The target is [ribosomal protein bS18]-alanine N-acetyltransferase from Bacillota.

Target sequence: MTNDKENLTLRACSINNLSHLLRIENRCFDNPWTINMLVSEILNQDTHFLCLCKDDEMVGYISLWLVLDNANINNLAIDKPFQNSGYGSYLLNKSIEALKTKNIKEVTLEVRQSNEAALKLYKANGFDIIGVRKDYYIKPTEHAYIMSKRI

Starting minibinder sequence: MSKKEKLKKLRKRMYKLLDKIEKVFEKKGIDDPWSRNLIRYYREFIEEAAKYKKKLERKERYMKIVLKLFENE

Co-folded model of the target and the binder:
Amino acid sequence: MTNDKENLTLRACSINNLSHLLRIENRCFDNPWTINMLVSEILNQDTHFLCLCKDDEMVGYISLWLVLDNANINNLAIDKPFQNSGYGSYLLNKSIEALKTKNIKEVTLEVRQSNEAALKLYKANGFDIIGVRKDYYIKPTEHAYIMSKRI
Amino acid sequence: MSKKEKLKKLRKRMYKLLDKIEKVFEKKGIDDPWSRNLIRYYREFIEEAAKYKKKLERKERYMKIVLKLFENE
Repeated sequence: MTNDKENLTLRACSINNLSHLLRIENRCFDNPWTINMLVSEILNQDTHFLCLCKDDEMVGYISLWLVLDNANINNLAIDKPFQNSGYGSYLLNKSIEALKTKNIKEVTLEVRQSNEAALKLYKANGFDIIGVRKDYYIKPTEHAYIMSKRI
Repeated sequence: MSKKEKLKKLRKRMYKLLDKIEKVFEKKGIDDPWSRNLIRYYREFIEEAAKYKKKLERKERYMKIVLKLFENE
């Protein structure tokens, strides 16, 4: 268990990662981000788009948009083979720790109200529900919880 | 031109760029959460611009990249 995390690297996603990112998007989401959305996230220096790899195999990724002193988690994915093994919490906590040099005071996100796994993940990592954004999601239409963690 | 007038002109230019991005999204039927957040974040950032002139100039550059990515495919 403890040795499973020794060969993990967290680094900025790049164009070289694009095919792997798109594959994981398609496996993890019914409405995956498009290639242009991924390219936009890679090129934007105010976005922290971080890839988690285990022995050169992509485990997952997180995209955070940094606006003023706030970071919003716009996407968080763990590839199917690595789900339910603690990698989501690891990626979330490591990406937030990397924000310490950026003078960020709060991390926010939106999540489908029906996404029980994500809600459990975020609550276990210190996020609280602070609001609702009506009809935020499409295909199907669904409200989002807005969640926040002060850091 | 004063620093205040230069900032007003920059913000006006960025609002026009944001309008172009919104029109491209509308024309191509792009209305997912990612695109909605992008428009909202850009608008909020431009409105709070007085504190953040250097960050505005950097953000304007990225807004142009977004426009080109979605305008030309």

All structures and effects below are computed, so a prediction rather than an assay decides each outcome.

L38K/E44Y improves predicted binding. The starting design has no reliable placement on the target, whereas this variant docks through its second and third helices. On helix 2, K38 forms a salt bridge with target E41 and lies against target W65, while Y44 meets the target's V67 and L68. Lysine plausibly suits its site because it offers a hydrocarbon stem to the ring and a positive tip to the acid, and tyrosine suits a nonpolar patch better than glutamate does. The credit cannot be divided, and both mutations enter the baseline.

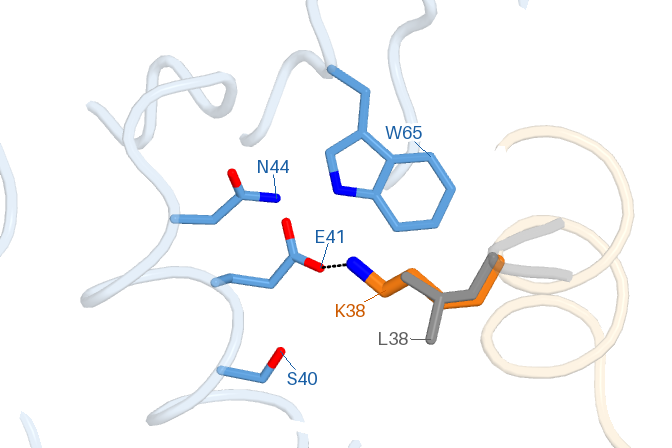
L38K near target S40, E41, N44 and W65, with the old side chain gray, the new one orange and the target's residues blue. These views use one predicted model apiece and draw its polar contacts as dashes; the text follows the consensus of the predictions, so the two can differ.

P33A/W34L is predicted to bind more loosely than the baseline. In the baseline, P33 rests against the target's Y136 and Y137, and W34 touches the target's W33, M37 and W65 while hydrogen bonding to its E41. The variant has no dependable docking position. Both replacements are smaller, and leucine cannot donate the indole's hydrogen bond, so either mutation could be responsible.

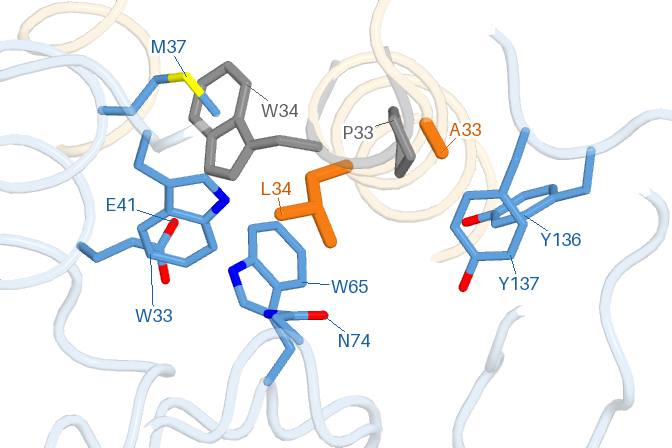
W34L and P33A with target W33, M37, E41, W65, N74, Y136 and Y137.

In the P33W/W34I/R36S variant, predicted recognition of the target is far poorer. Besides disturbing the same two positions, it removes R36, which hydrogen bonds to the target backbone at D135 and Y136. Serine is probably too short to reach that loop, and a tryptophan at 33 evidently does not make up for the combined losses. The complex can no longer be modelled with confidence.

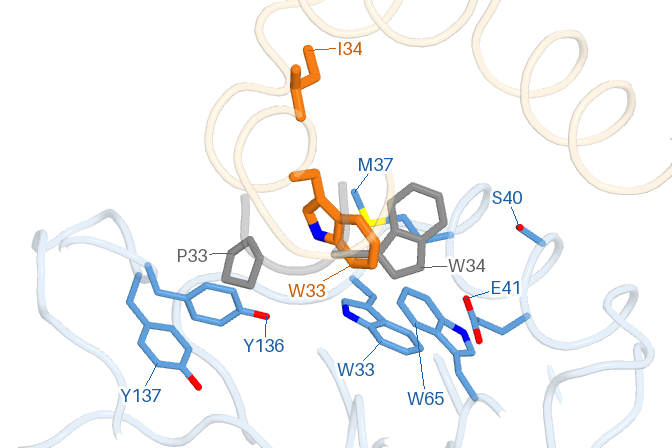
W34I and P33W, overlaid on the earlier design's pose, with target W33, M37, S40, E41, W65, Y136 and Y137.

The computed effect of K38E/K59N/Y62L on binding is strongly unfavorable. The baseline pairs K38 with target E41 and K59 with target D46; the mutations reverse the first charge and neutralize the second. On helix 3, Y62 lies along the target's L43, N44 and Q45 and hydrogen bonds to the backbone there, which a leucine side chain cannot do. With all three polar attachments altered, the variant finds no clear binding position.

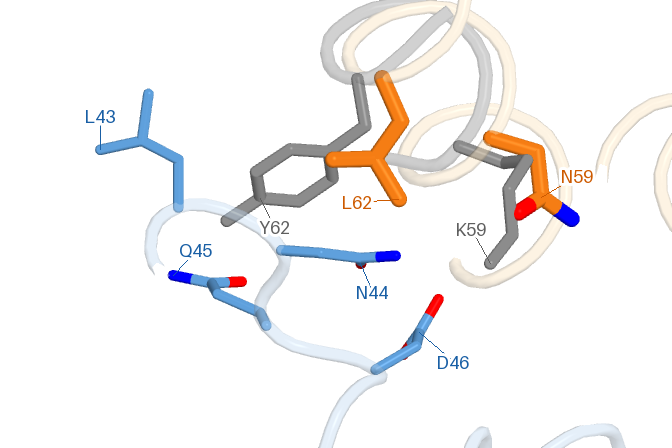
Y62L and K59N, superimposed on the earlier design's pose, beside target L43, N44, Q45 and D46.

According to the prediction, D31W/N37I/R58T makes the binder worse at holding the target. D31 only grazes target I138, but N37 sits against the target's W65 and Y136 and hydrogen bonds to the latter. R58 contacts target Q45 and forms another salt bridge with target D46. The variant's placement is uncertain, and the lost charge at 58 or the branched hydrophobe at 37 could each contribute.

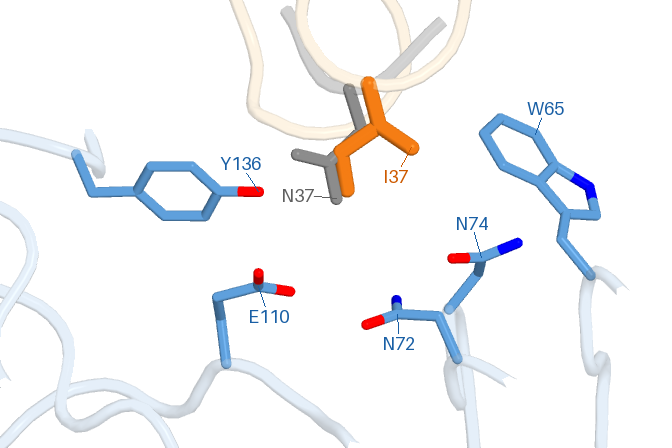
N37I among target W65, N72, N74, E110 and Y136.

Between K38Y/L69K/F70V and the baseline, the predicted advantage goes to the baseline by a wide margin. L69 and F70, near the end of helix 3, cover a target helix: L69 touches its N36, V39 and S40, and F70 its N36 and M37. The mutations put a charge on this patch and shrink its aromatic cover, while tyrosine at 38 cannot form the salt bridge to target E41. No trustworthy complex emerges.

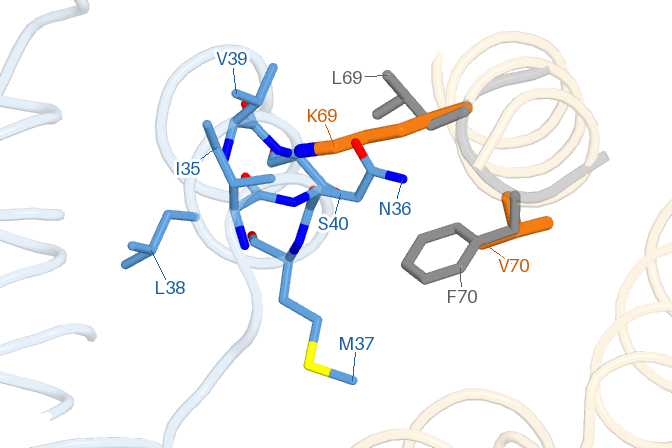
L69K and F70V, placed on the earlier design's pose, with target I35, N36, M37, L38, V39 and S40.

L69F/F70Q greatly weakens predicted binding. Here K38 is untouched, so changing the two helix 3 residues is enough to unsettle the docking. Phenylalanine may be too bulky for the space at 69, or glutamine may be a poor replacement for the ring that lies on target M37.

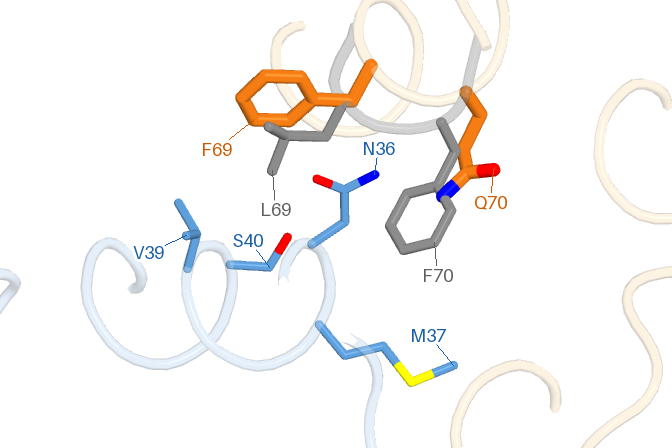
L69F and F70Q beside target N36, M37, V39 and S40.

Y41V/Y52L is expected to bind much more loosely than the baseline. The binder's Y41 lies across W65 and V67 on a target strand, and Y52, in the loop after helix 2, covers target L68. Both replacements are hydrophobic, yet the variant cannot be placed reliably. This suggests that nonpolar character alone is insufficient, and that the reach of at least one ring matters.

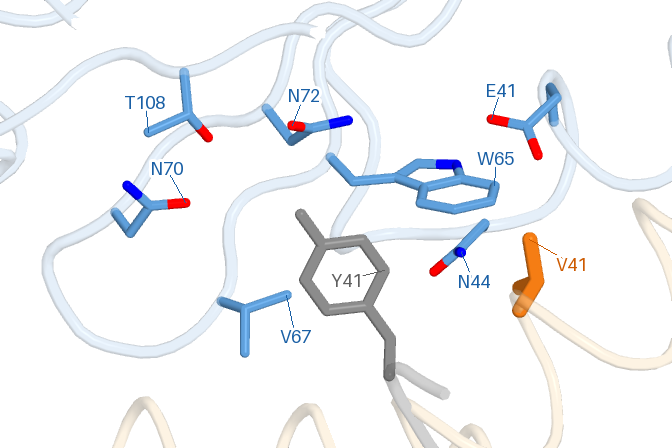
Y41V, laid over the earlier design's pose, with target E41, N44, W65, V67, N70, N72 and T108.

With W34Y/Y62W/L69S, modelled recognition of the target is much poorer. The aromatic exchanges look conservative, but they change ring size and move the donors that hydrogen bond to target E41 and to the target backbone at L43 and Q45. Serine at 69 also gives up most of the side chain that covers the target helix. The docking becomes uncertain, and no single cause can be assigned.

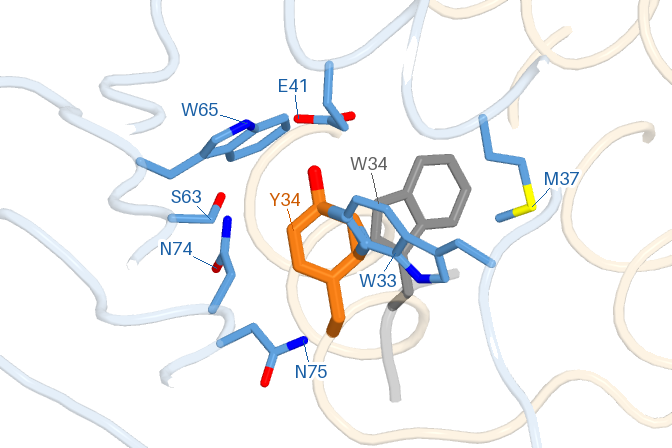
W34Y with target W33, M37, E41, S63, W65, N74 and N75.

The predicted effect of K20E/K38L/Y44D is unfavorable. K20, on helix 1, has no persistent contact with the target. The other mutations restore the starting leucine at 38 and an acid at 44, removing the partner for target E41 and the ring on target V67 and L68. Like the starting design, the variant lacks a convincing placement, consistent with the value of the first pair of mutations.

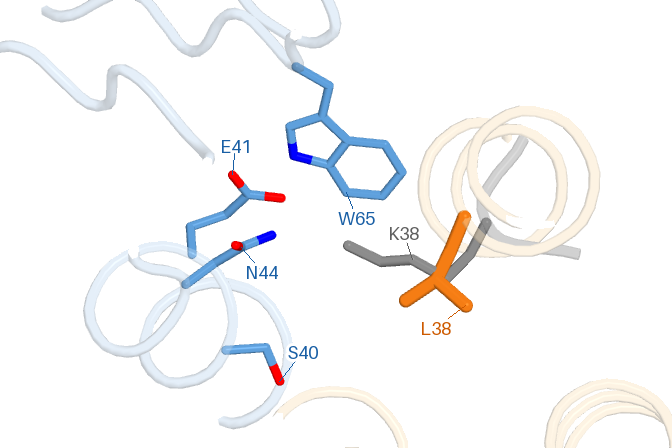
K38L near target S40, E41, N44 and W65.

By the prediction, N37L/L69Y leaves the binder far worse at holding the target. Leucine cannot reproduce the hydrogen bond from N37 to target Y136, and tyrosine puts a large ring where L69 meets the target helix. The complex is again poorly defined. Crowding at either site is a possible explanation, though neither mutation is tested alone.

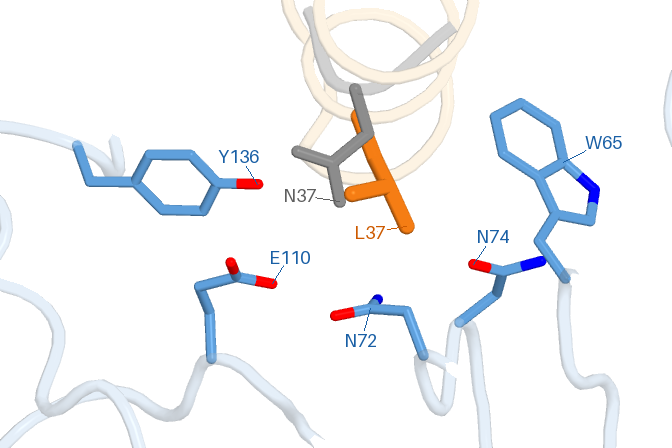
N37L among target W65, N72, N74, E110 and Y136.

When E48K/L69I is compared with the baseline, the variant has a large predicted advantage. E48 makes no steady contact, and K48 only brushes the target's V67 and L68. I69 still rests on target N36 and S40, but lacks the leucine's contact with V39 and its backbone hydrogen bond to N36. Elsewhere, the binder's N37 leaves target Y136 and hydrogen bonds to target N74, and Y44 loses touch with target L68.

These contacts do not explain so large a gain. Replacing an acid with a base may suit a surface bearing target E41 and D46, and isoleucine retains a medium-sized aliphatic group, unlike the earlier substitutions at 69. Both mutations join the baseline.

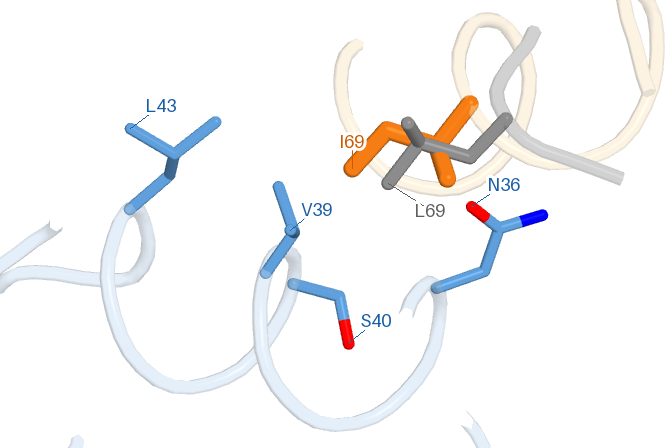
L69I with target N36, V39, S40 and L43.

R36V/K55Y/R58Y sharply weakens predicted binding. The binder still docks, but V36 loses the arginine's hydrogen bonds to the target backbone at D135 and Y136, and Y58 loses the salt bridge to target D46. Y55 merely skims the target's D46, L66 and L68, where K55 grazed L68. The binder's Y62 also loses its hydrogen bond to the backbone of target Q45. Light aromatic contact appears to be a poor exchange for these polar links.

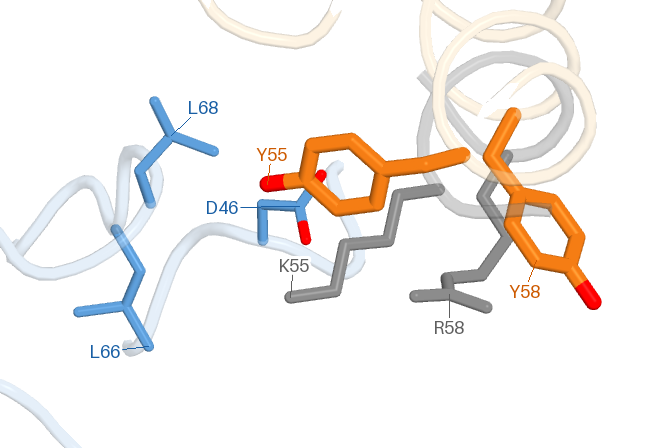
R58Y and K55Y near target D46, L66 and L68.

D32G/N37G/R61Q is predicted to bind more tightly than the baseline. G32 keeps a faint contact with target I138, while the aspartate's faint contact with target M37 disappears. G37 gives up the hydrogen bond to target N74 and only lightly touches target W65 and Y136. Position 61 stays clear of the target, and R36 loses its hydrogen bond to the backbone of target Y136.

The contacts again offer no direct explanation. One inference is that position 37 has little room, which would fit the poorer variants carrying isoleucine or leucine there; removing the acid at 32 may also help. All three mutations are carried forward.

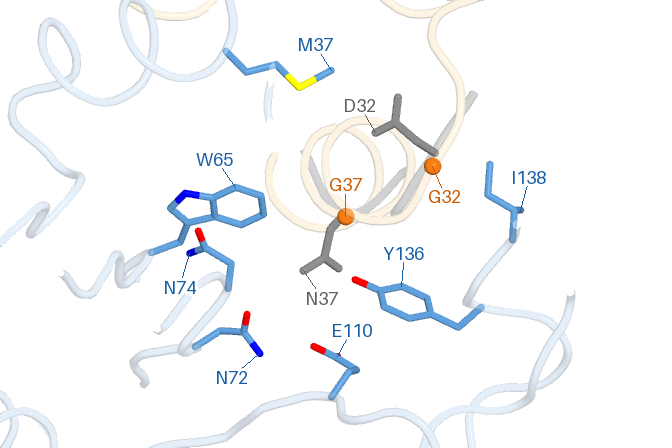
N37G and D32G with target M37, W65, N72, N74, E110, Y136 and I138.

In the Y52H/K68E variant, predicted recognition of the target is essentially intact. Histidine touches target L68 more lightly than tyrosine does, and the binder's position 68 has no lasting contact with either charge. The tolerance at 52 hints that Y41V was the costlier half of Y41V/Y52L, although the replacement and the baseline both differ. Neither mutation is kept.

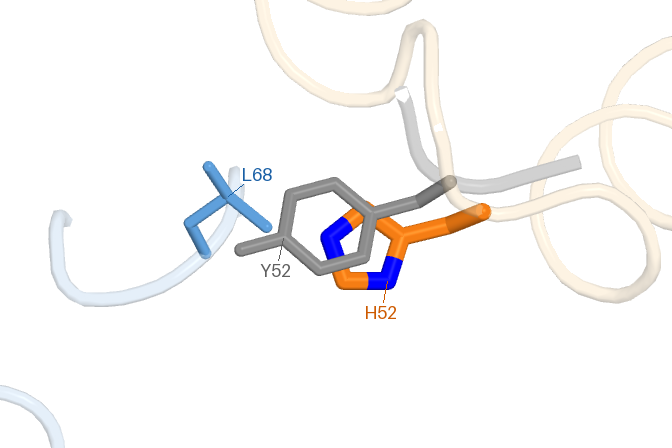
Y52H beside target L68.

The computed effect of K38L/Y41M/Y44I on binding is unfavorable. L38 still meets target W65 but cannot pair with target E41. M41 preserves contact with target W65 and V67 but lacks the hydrogen bond that Y41 makes in this baseline to the backbone of target L66, and I44 scarcely reaches V67. The binder's R40 gains a salt bridge to target E110, while R58 loses its bridge to target D46. Much of the nonpolar contact survives, so the lost polar interactions probably matter.

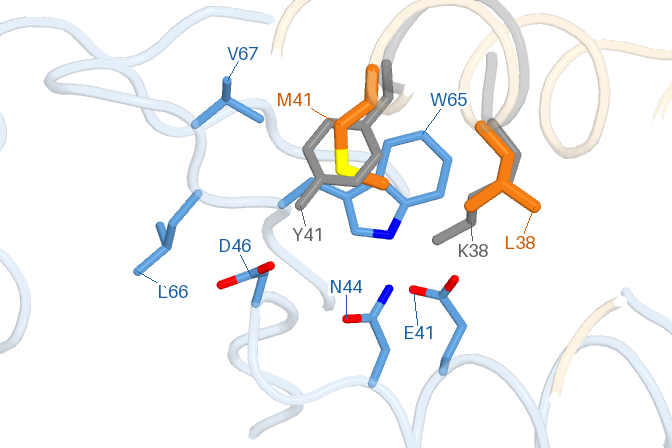
Y41M and K38L with target E41, N44, D46, W65, L66 and V67.

According to the prediction, K38E/K55S/R58H makes the binder much worse at holding the target. E38 remains against target W65 but puts a negative charge beside target E41. H58 loses the salt bridge to target D46 and only grazes target Q45, and S55 no longer reaches target L68. Other contacts shift: the binder's W34 and Y62 pick up target S40 and Y44 regains target L68, while Y41 loses its hydrogen bond and Y62 and I69 lose some packing. The likeliest reading is that both target acids favor positive partners.

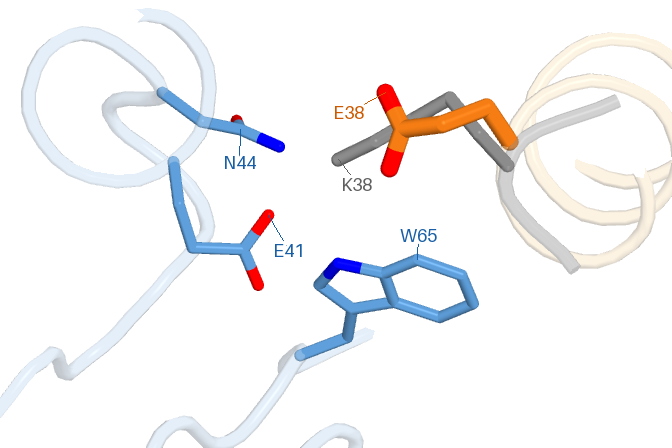
K38E near target E41, N44 and W65.

The best design overall carries D32G/N37G/L38K/E44Y/E48K/R61Q/L69I. It has a confidently modelled interface and is predicted to bind far better than the starting design.

Final sequence: MSKKEKLKKLRKRMYKLLDKIEKVFEKKGIDGPWSRGKIRYYRYFIEKAAKYKKKLERKEQYMKIVLKIFENE

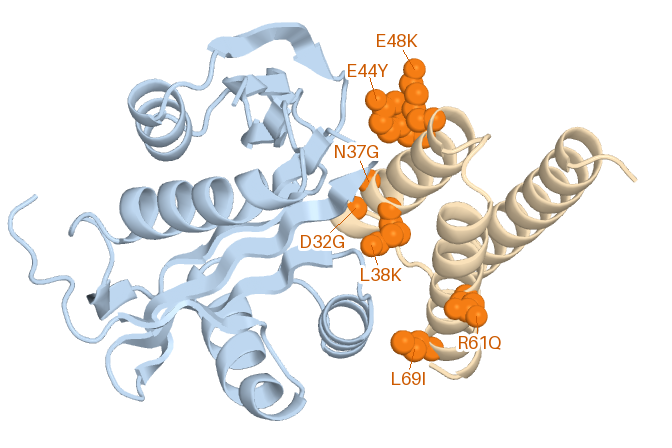
The final complex, with the target pale blue, the binder pale orange and the side chains that differ from the start as orange spheres.

The predictions favor a binder that combines aromatic packing with well-placed positive charges, though every variant changes several residues and each individual preference is an inference. On helix 2, W34 and K38 both contact target W65 and make polar links to target E41. Y41 covers target W65 and V67 and hydrogen bonds to the backbone of target L66, with Y44, F45 and K48 also gathered around V67. P33 fits against target Y136 and Y137, and R36 reaches the backbone of target D135. Glycine is accommodated at binder positions 32 and 37.

On helix 3, the predictions favor basic residues at 58 and 59 for target D46, and tyrosine at 62 for the target's L43 to Q45 segment. A medium-sized aliphatic residue at 69 and phenylalanine at 70 cover the target helix around N36, M37 and S40. Binder positions 52 and 68 appear more tolerant.

The changes to avoid are an acid or other loss of positive charge at 38, removal of the partners for target D46, and large hydrophobes at 37. Aromatic, charged or very small residues at 69 also occur only in poorer variants, as do aliphatic replacements for the rings at 34, 41, 44, 62 and 70.